# Fitting a minibinder to a bacterial HAD family hydrolase

The surface covered by this 72-residue minibinder consists of two loops and their neighbouring helices on a bacterial HAD family hydrolase. All structures and binding outcomes here are computed rather than measured, and may be mistaken.

Target sequence: MQIRCAAFLFDLDGVLVDSRRVVERTCRRWALRHQLDPELVLRIAHGRRSRDTVKTAAPHLNTEEEAAWLDAAELADVDGLIALAGAGKLLATLPPDRWAVVTSCGRALAERRLSSVGLPLPQTLVTGEDVPHGKPAPDGYLLGARRLGRAVARCIVFEDAPAGIAAARAAGAQVVGVTSMVAASDLTGADATIRDFAALHVRPDGDDFVVSGLC

Starting binder: DREERARRIFREMIAAALKLLRRIRASGDGDSDSASLRFQLQILIANLRWIAKANPELTPRFERLLRRLRRQ

Co-folded model of the target and the binder:
């Protein structure tokens, strides 16, 4: 299976960076502090901004205060972060104006995570701070495509979270699910899947790219 | 003290659940706002069940909430 695209829109966590251990530590600590079910909180948090997680999981708490707590805890913790296999090699081969990172993280956290695992900082970085509505709303992916100067329908999105796949579909992008966090059966709506970028091949073809190594 | 904190949290979450239920009943069926509110209510019920499992004295109050939810 092959997909043709003009540009690439990458989610960060679970796609370029395996942040599972950090996110699990932080979310479990927050959930237990508030007597919430940690497994439920983790499922809600997957792919969402901290404030969206708090509002959904604990509408009885102060959203701003609790989101600030979560953000600070994640910013302080880089233990166990690693790049997904093949991510660095892929990004090094792409022209800087043909890819963006679109993340629910704030800018400081996104940059810290990319740096911590030795991945290049994108020329175009769209964060949770840049949009009025977080995933599953399409705002981030639409903004990413706009900043690259490409029609979103000509972009390929890489996502690991159901909320992120919903955002990419709502934007009208092609979407590849990354099975780093959940099984392919939990990523319904993706056009294809990959486990990581090790077997992914990208070939220039005119002004486009042809992507292969997809399931 | 832990028991009193759990009772306070439980009361706050019950109040939030009832507020969501009133908003859902004020919404039209099939409204996208109604679907979001129902999801939030489902999550809140799951967390209330979690607390009640650890604090059995709260089970009768949780059961009363469940009965109110079934009355549509």
């Amino acid at each position: 299976m092959q997909i043709r695209c003009a540009a690439f829109l990458f989610d960060l966590d679970g796609v370029l960076v395996d942040s599972r251990r950090v996110v699990e530590r932080t979310c479990r600590r927050w959930a237990l502090r508030h007597q919430l079910d940690p497994e439920l909180v983790l499922r809600i948090a997957h792919g969402r901004r901290s404030r969206d997680t708090v509002k959904t999981a604990a509408p009885h708490l102060n959203t701003e205060e609790e989101a600030a707590w979560l953000d600070a805890a994640e910013l302080a913790d880089v233990d166990g972060l690693i790049a997904l296999a093949g991510a660095g090699k892929l990004l090094a081969t792409l022209p800087p104006d043909r890819w963006a990172v679109v993340t629910s993280c704030g800018r400081a956290l996104a940059e810290r995570r990319l740096s911590s695992v030795g991945l290049p900082l994108p020329q175009t970085l769209v964060t949770g701070e840049d949009v009025p509505h977080g995933k599953p709303a399409p705002d981030g992916y639409l903004l990413g495509a706009r900043r690259l100067g490409r029609a979103v329908a000509r972009c390929i999105v890489f996502e690991d979270a159901p909320a992120g796949i919903a955002a990419a579909r709502a934007a009208g992008a092609q979407v590849v699910g990354v099975t780093s966090m959940v099984a392919a059966s939990d990523l319904t709506g993706a056009d294809a899947t990959i486990r990581d970028f090790a077997a992914l091949h990208v070939r220039p073809d005119g002004d486009d790219f042809v992507v292969s190594g997809l399931c | 003290d832990r028991e009193e904190r759990a009772r306070r949290i439980f009361r706050e979450m019950i109040a939030a659940a009832l507020k969501l239920l009133r908003r859902i009943r004020a919404s039209g069926d099939g409204d996208s706002d109604s679907a979001s509110l129902r999801f939030q209510l489902q999550i809140l019920i799951a967390n209330l069940r979690w607390i009640a499992k650890a604090n059995p004295e709260l089970t009768p109050r949780f059961e009363r909430l469940l009965r109110r939810l079934r009355r549509q």

Each step makes one or more swaps in the incumbent, the best binder so far, and is judged against it.

## The binder's second helix and its surroundings

How should I45V rank against the incumbent in predicted binding? About level, so the starting design stays. Neither isoleucine nor valine keeps a steady contact with the target from this position, which probably explains why trimming the side chain matters so little.

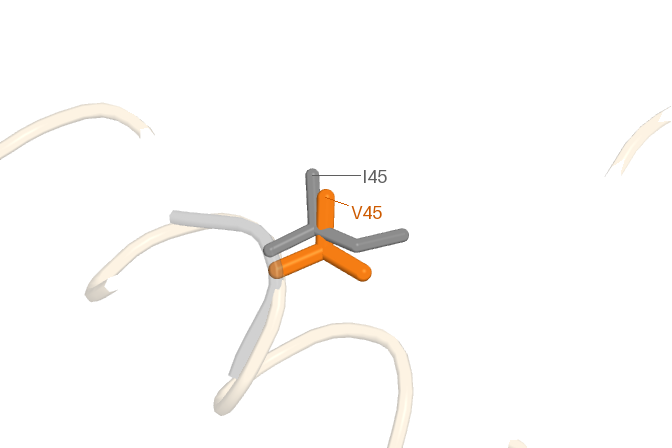
I45V, with the old side chain gray and the new one orange; target residues, blue in other close-ups, are too distant to be drawn. In every panel, a dashed line is a polar contact in that particular model; the discussion ignores those that don't recur across predictions.

Is N47F predicted to be better, worse or a tie? Far worse, and it is dropped. Binder N47 rests against target L36 and hydrogen-bonds to the backbone of target D37 and A57, bridging the two stretches of the site. With phenylalanine, the binder cannot be placed reliably. The ring cannot make those bonds and may also be too bulky.

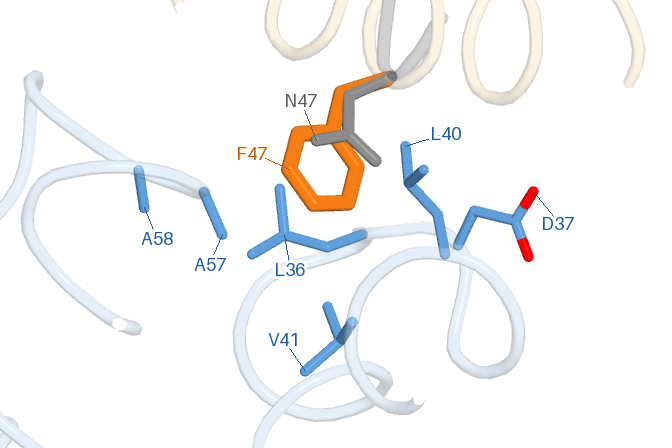
N47F laid onto the earlier design's pose, beside target L36, D37, L40 and A57.

Would W50L tighten or loosen the modelled grip? Loosen it greatly, so tryptophan stays. Binder W50 lies across target L36, D37 and P38, whereas the leucine variant finds no convincing bound position. Leucine is also hydrophobic, but probably too small to replace the broad indole ring.

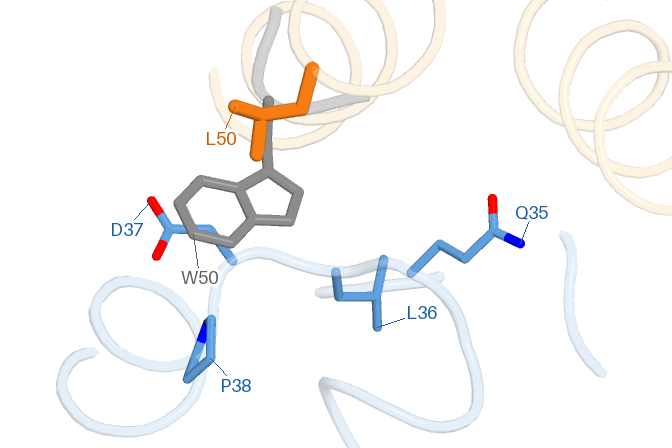
W50L beside target Q35, L36, D37 and P38.

Where should E12L/A16S/L44Q/N47S rank in predicted binding? Far below the incumbent, and none of the swaps is kept. Beforehand, binder E12 grazes target H60, binder A16 sits against that histidine, and binder L44 meets target P59. Afterwards, the binder's placement is uncertain. Serine may be too short for the backbone bonds of binder N47, and glutamine may suit the proline less than leucine does, but the effects cannot be separated.

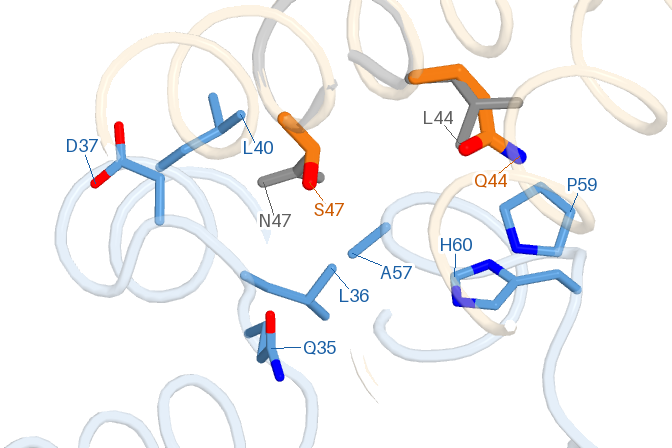
N47S and L44Q laid onto the earlier design's pose, near target L36, D37, A57 and P59.

## Around target Q35 and its loop

Does A6N come out better, worse or tied in the prediction? Worse, so alanine stays. Binder A6 only brushes target Q35. Asparagine hydrogen-bonds to that glutamine, and binder W50 gains contact with it too. These added contacts do not explain the loss.

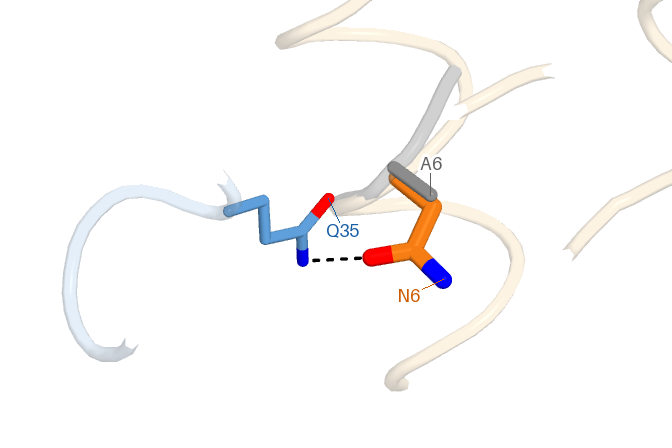
A6N beside target Q35.

Is I51Y expected to tighten or loosen the grip? Tighten it greatly, and this variant becomes the incumbent. Both side chains lie against target Q35, but with tyrosine, binder N55 gains a hydrogen bond to Q35 and binder A16 meets target P59. Removing isoleucine, which branches close to the backbone, may let the binder settle more comfortably.

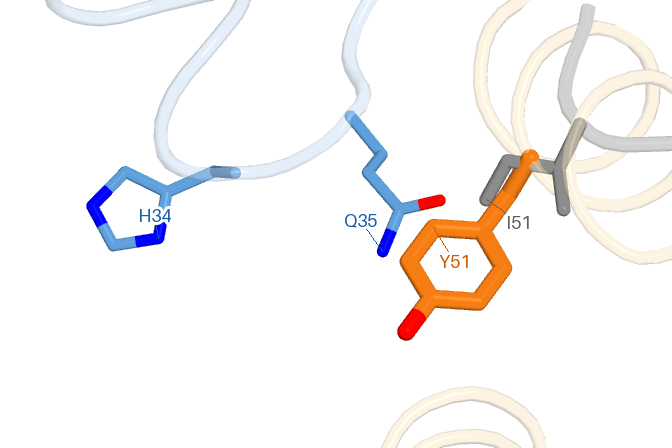
I51Y beside target H34 and Q35.

How should N47Q rank against this incumbent? Far below it in predicted binding, so asparagine remains. Glutamine still touches target L36, still bonds to the backbone of target D37 and A57, and adds contact with target L40. The contacts alone do not account for the drop, though the longer side chain may reach the same partners only under strain.

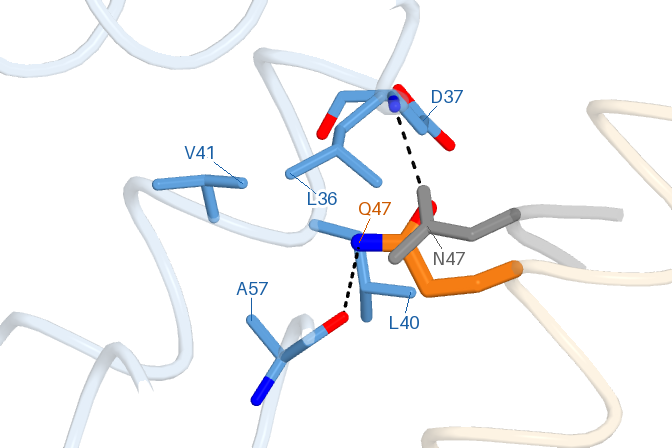
N47Q among target L36, D37, L40, V41 and A57.

Which prediction fits N55H: better, worse or tie? Much worse, and it is discarded. N55, in a binder loop, hydrogen-bonds to target Q35, while the histidine variant yields no dependable complex. The larger, stiffer ring may fit poorly where the small amide sits.

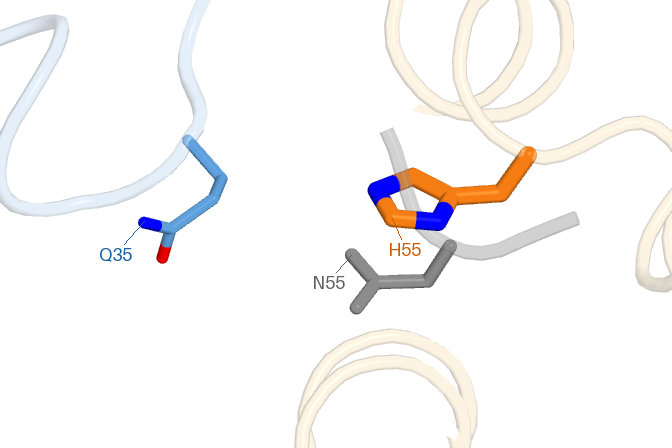
N55H beside target Q35.

## Target P59, H60 and the neighbouring helices

Would A16L tighten or loosen the computed hold? Loosen it sharply, so alanine is retained. Binder A16 nestles against target P59, and with leucine the docking becomes unreliable. The likely reason is a gap with room for little more than a methyl group.

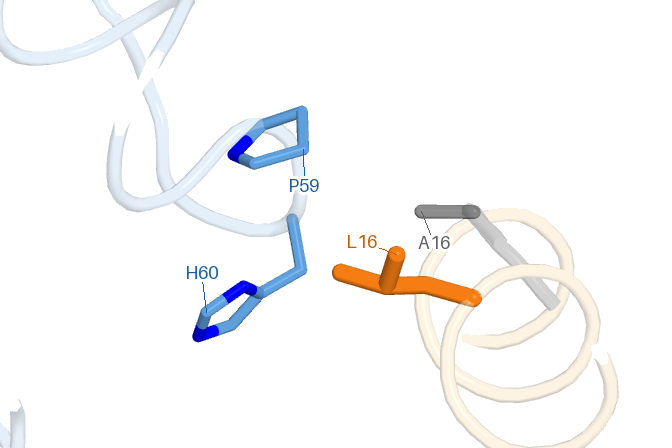
A16L beside target P59 and H60.

Where does M13N/I43Y/L44D/A54Q fall in predicted binding? Far below the incumbent, which stands. Before the swaps, binder M13 contacts target H60, binder I43 meets target L40, I44 and T56, binder L44 covers target P59, and binder A54 skims target Q35. No trustworthy arrangement emerges afterwards. Polar replacements may spoil the packing and tyrosine may crowd its neighbours, but no single swap can be blamed.

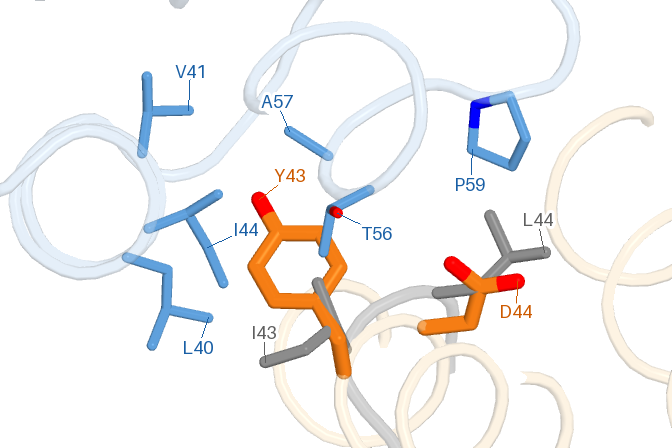
I43Y and L44D near target L40, I44, T56 and P59.

## Along target Q35 to P38

Is Y51L better, worse or a tie in modelled binding? Roughly a tie, so tyrosine stays. Leucine also leans on target Q35. Binder R5 gains a hydrogen bond to the backbone of target R33, while binder I9 and M13 pick up target Q35 and L36, respectively. In exchange, binder A16 leaves target P59, and the hydrogen bonds from binder W50 to the target L36 backbone and from binder N55 to target Q35 disappear. The gains and losses may offset each other, and a ring appears unnecessary here.

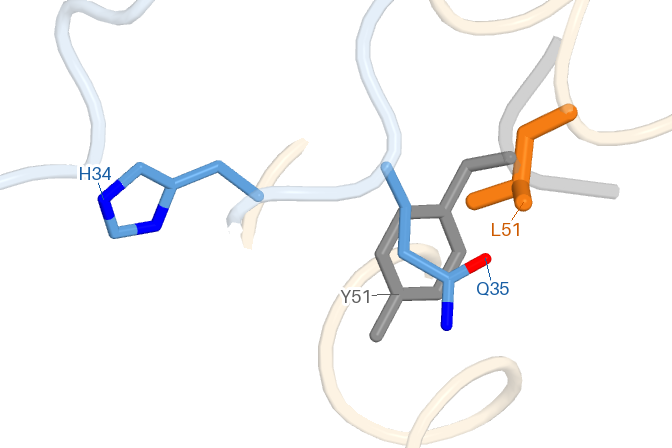
Y51L beside target H34 and Q35.

Would W50N tighten or loosen the predicted grip? Loosen it severely, and it is rejected. Binder W50 spans target L36, D37 and P38 and hydrogen-bonds to the L36 backbone. Asparagine leaves the bound position in doubt. Together with the leucine result, this suggests that neither a smaller hydrophobe nor a small hydrogen-bond donor can stand in for indole.

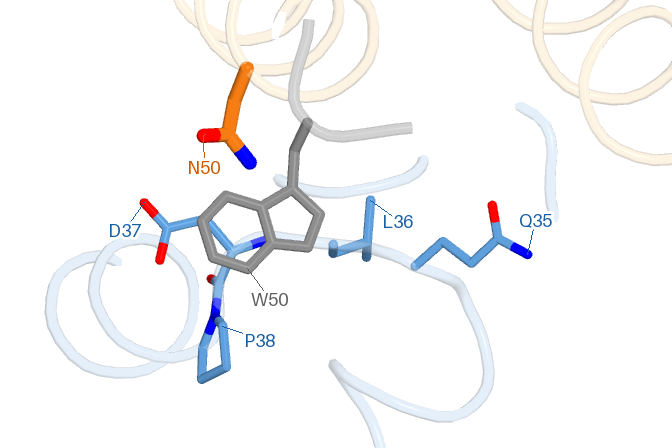
W50N beside target Q35, L36, D37 and P38.

## The target's helices and flanking loops

How should I43V rank in predicted binding? Above the incumbent, which it replaces. Valine touches target L40, I44 and T56 just as isoleucine does, so the contacts leave the gain unexplained. The shorter side chain may fit this largely nonpolar patch with less crowding.

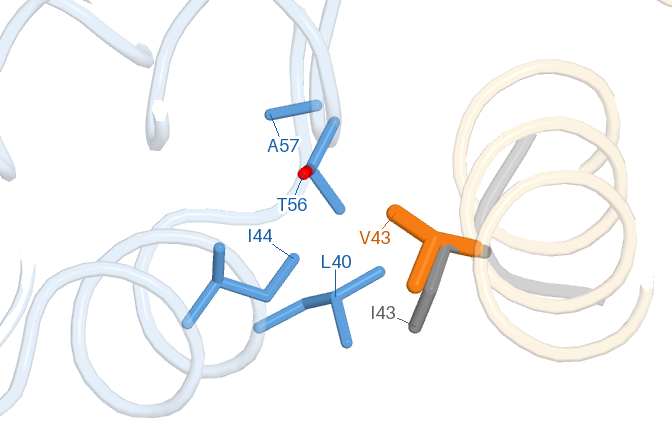
I43V among target L40, I44, T56 and A57.

Should Y51F be tagged better, worse or tie? A predicted tie, leaving the incumbent unchanged. In this background, binder Y51 both touches and hydrogen-bonds to target Q35. Phenylalanine keeps the packing without the bond, suggesting that the hydroxyl adds little.

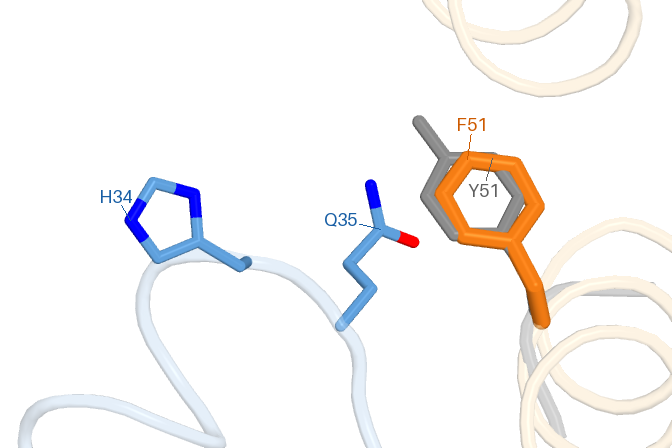
Y51F beside target H34 and Q35.

Would A6N/Q40R/L44F/Y51F tighten or loosen the modelled grip? Tighten it, and all four swaps enter the incumbent. Binder F44 spreads over target A58, P59 and H60, where leucine reaches only P59. Binder R40 settles against target T56, where glutamine merely skirts target K55 and T56. Binder N6 hydrogen-bonds to target Q35, whereas alanine has no lasting contact, and binder F51 stays against Q35 without tyrosine's bond. Binder A16 also gains target H60.

The wider packing at binder positions 40 and 44 is a plausible cause, since Y51F alone ties and A6N alone hurts the starting design. Neither is tested alone, however, and N6 may behave differently here, so the credit belongs to the set.

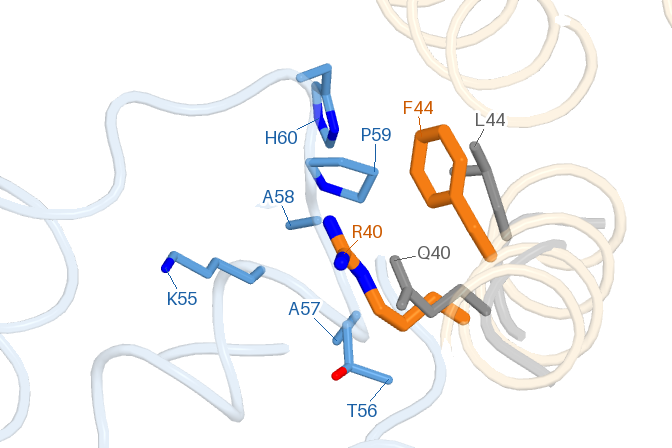
L44F and Q40R beside target K55, T56, A58, P59 and H60.

Where should F39L/F44M/N47Y/F51L rank in predicted binding? Far below the incumbent, so the set is dropped. Binder F39 lies on target I44 and T56, binder F44 on target A58 to H60, and binder F51 on target Q35. With these rings and the bridging binder N47 replaced, no credible placement remains. N47Y is a reasonable suspect given the N47F result, but the other swaps may contribute.

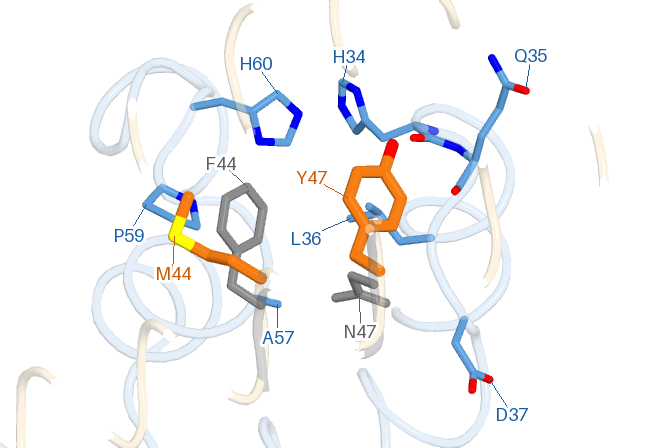
N47Y and F44M laid onto the earlier design's pose, near target L36, D37, A57, P59 and H60.

## The whole interface

The best design carries A6N/Q40R/I43V/L44F/I51F. It is predicted to bind far better than the start, and its interface is modelled with confidence.

Final binder: DREERNRRIFREMIAAALKLLRRIRASGDGDSDSASLRFRLQVFIANLRWFAKANPELTPRFERLLRRLRRQ

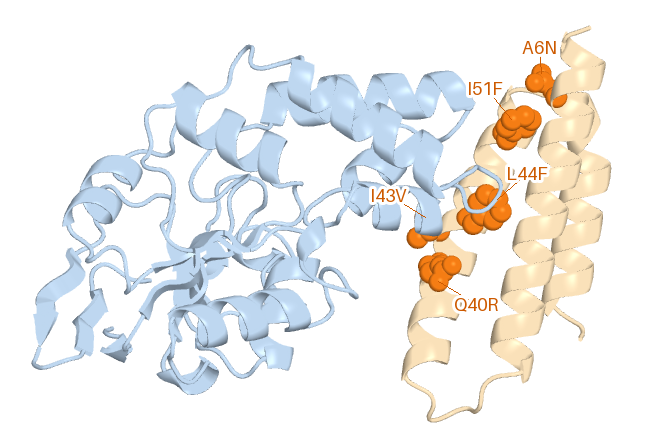
The final complex, with the target pale blue, the binder pale orange and side chains that differ from the start as orange spheres.

The predictions favor a binder helix that combines hydrogen bonds to the target's backbone with closely fitted packing. At its centre, binder N47 bridges target D37 and A57, and binder W50 covers target L36 to P38. Around target Q35, they favor asparagine over histidine at binder position 55 and tyrosine over isoleucine at 51, where phenylalanine and leucine do about as well as tyrosine.

Small side chains are favored at binder position 16, with alanine against target P59 and H60, and at binder position 43, with valine against target L40, I44 and T56. Binder F44, R40 and N6 are supported only in combination, while binder M13 and F39 supply packing whose separate value is untested.

The swaps to avoid are those that lengthen or enlarge binder N47, shrink W50 or add bulk at A16. Extra contacts are no guarantee either, since a variant can gain them and still be predicted to bind less well.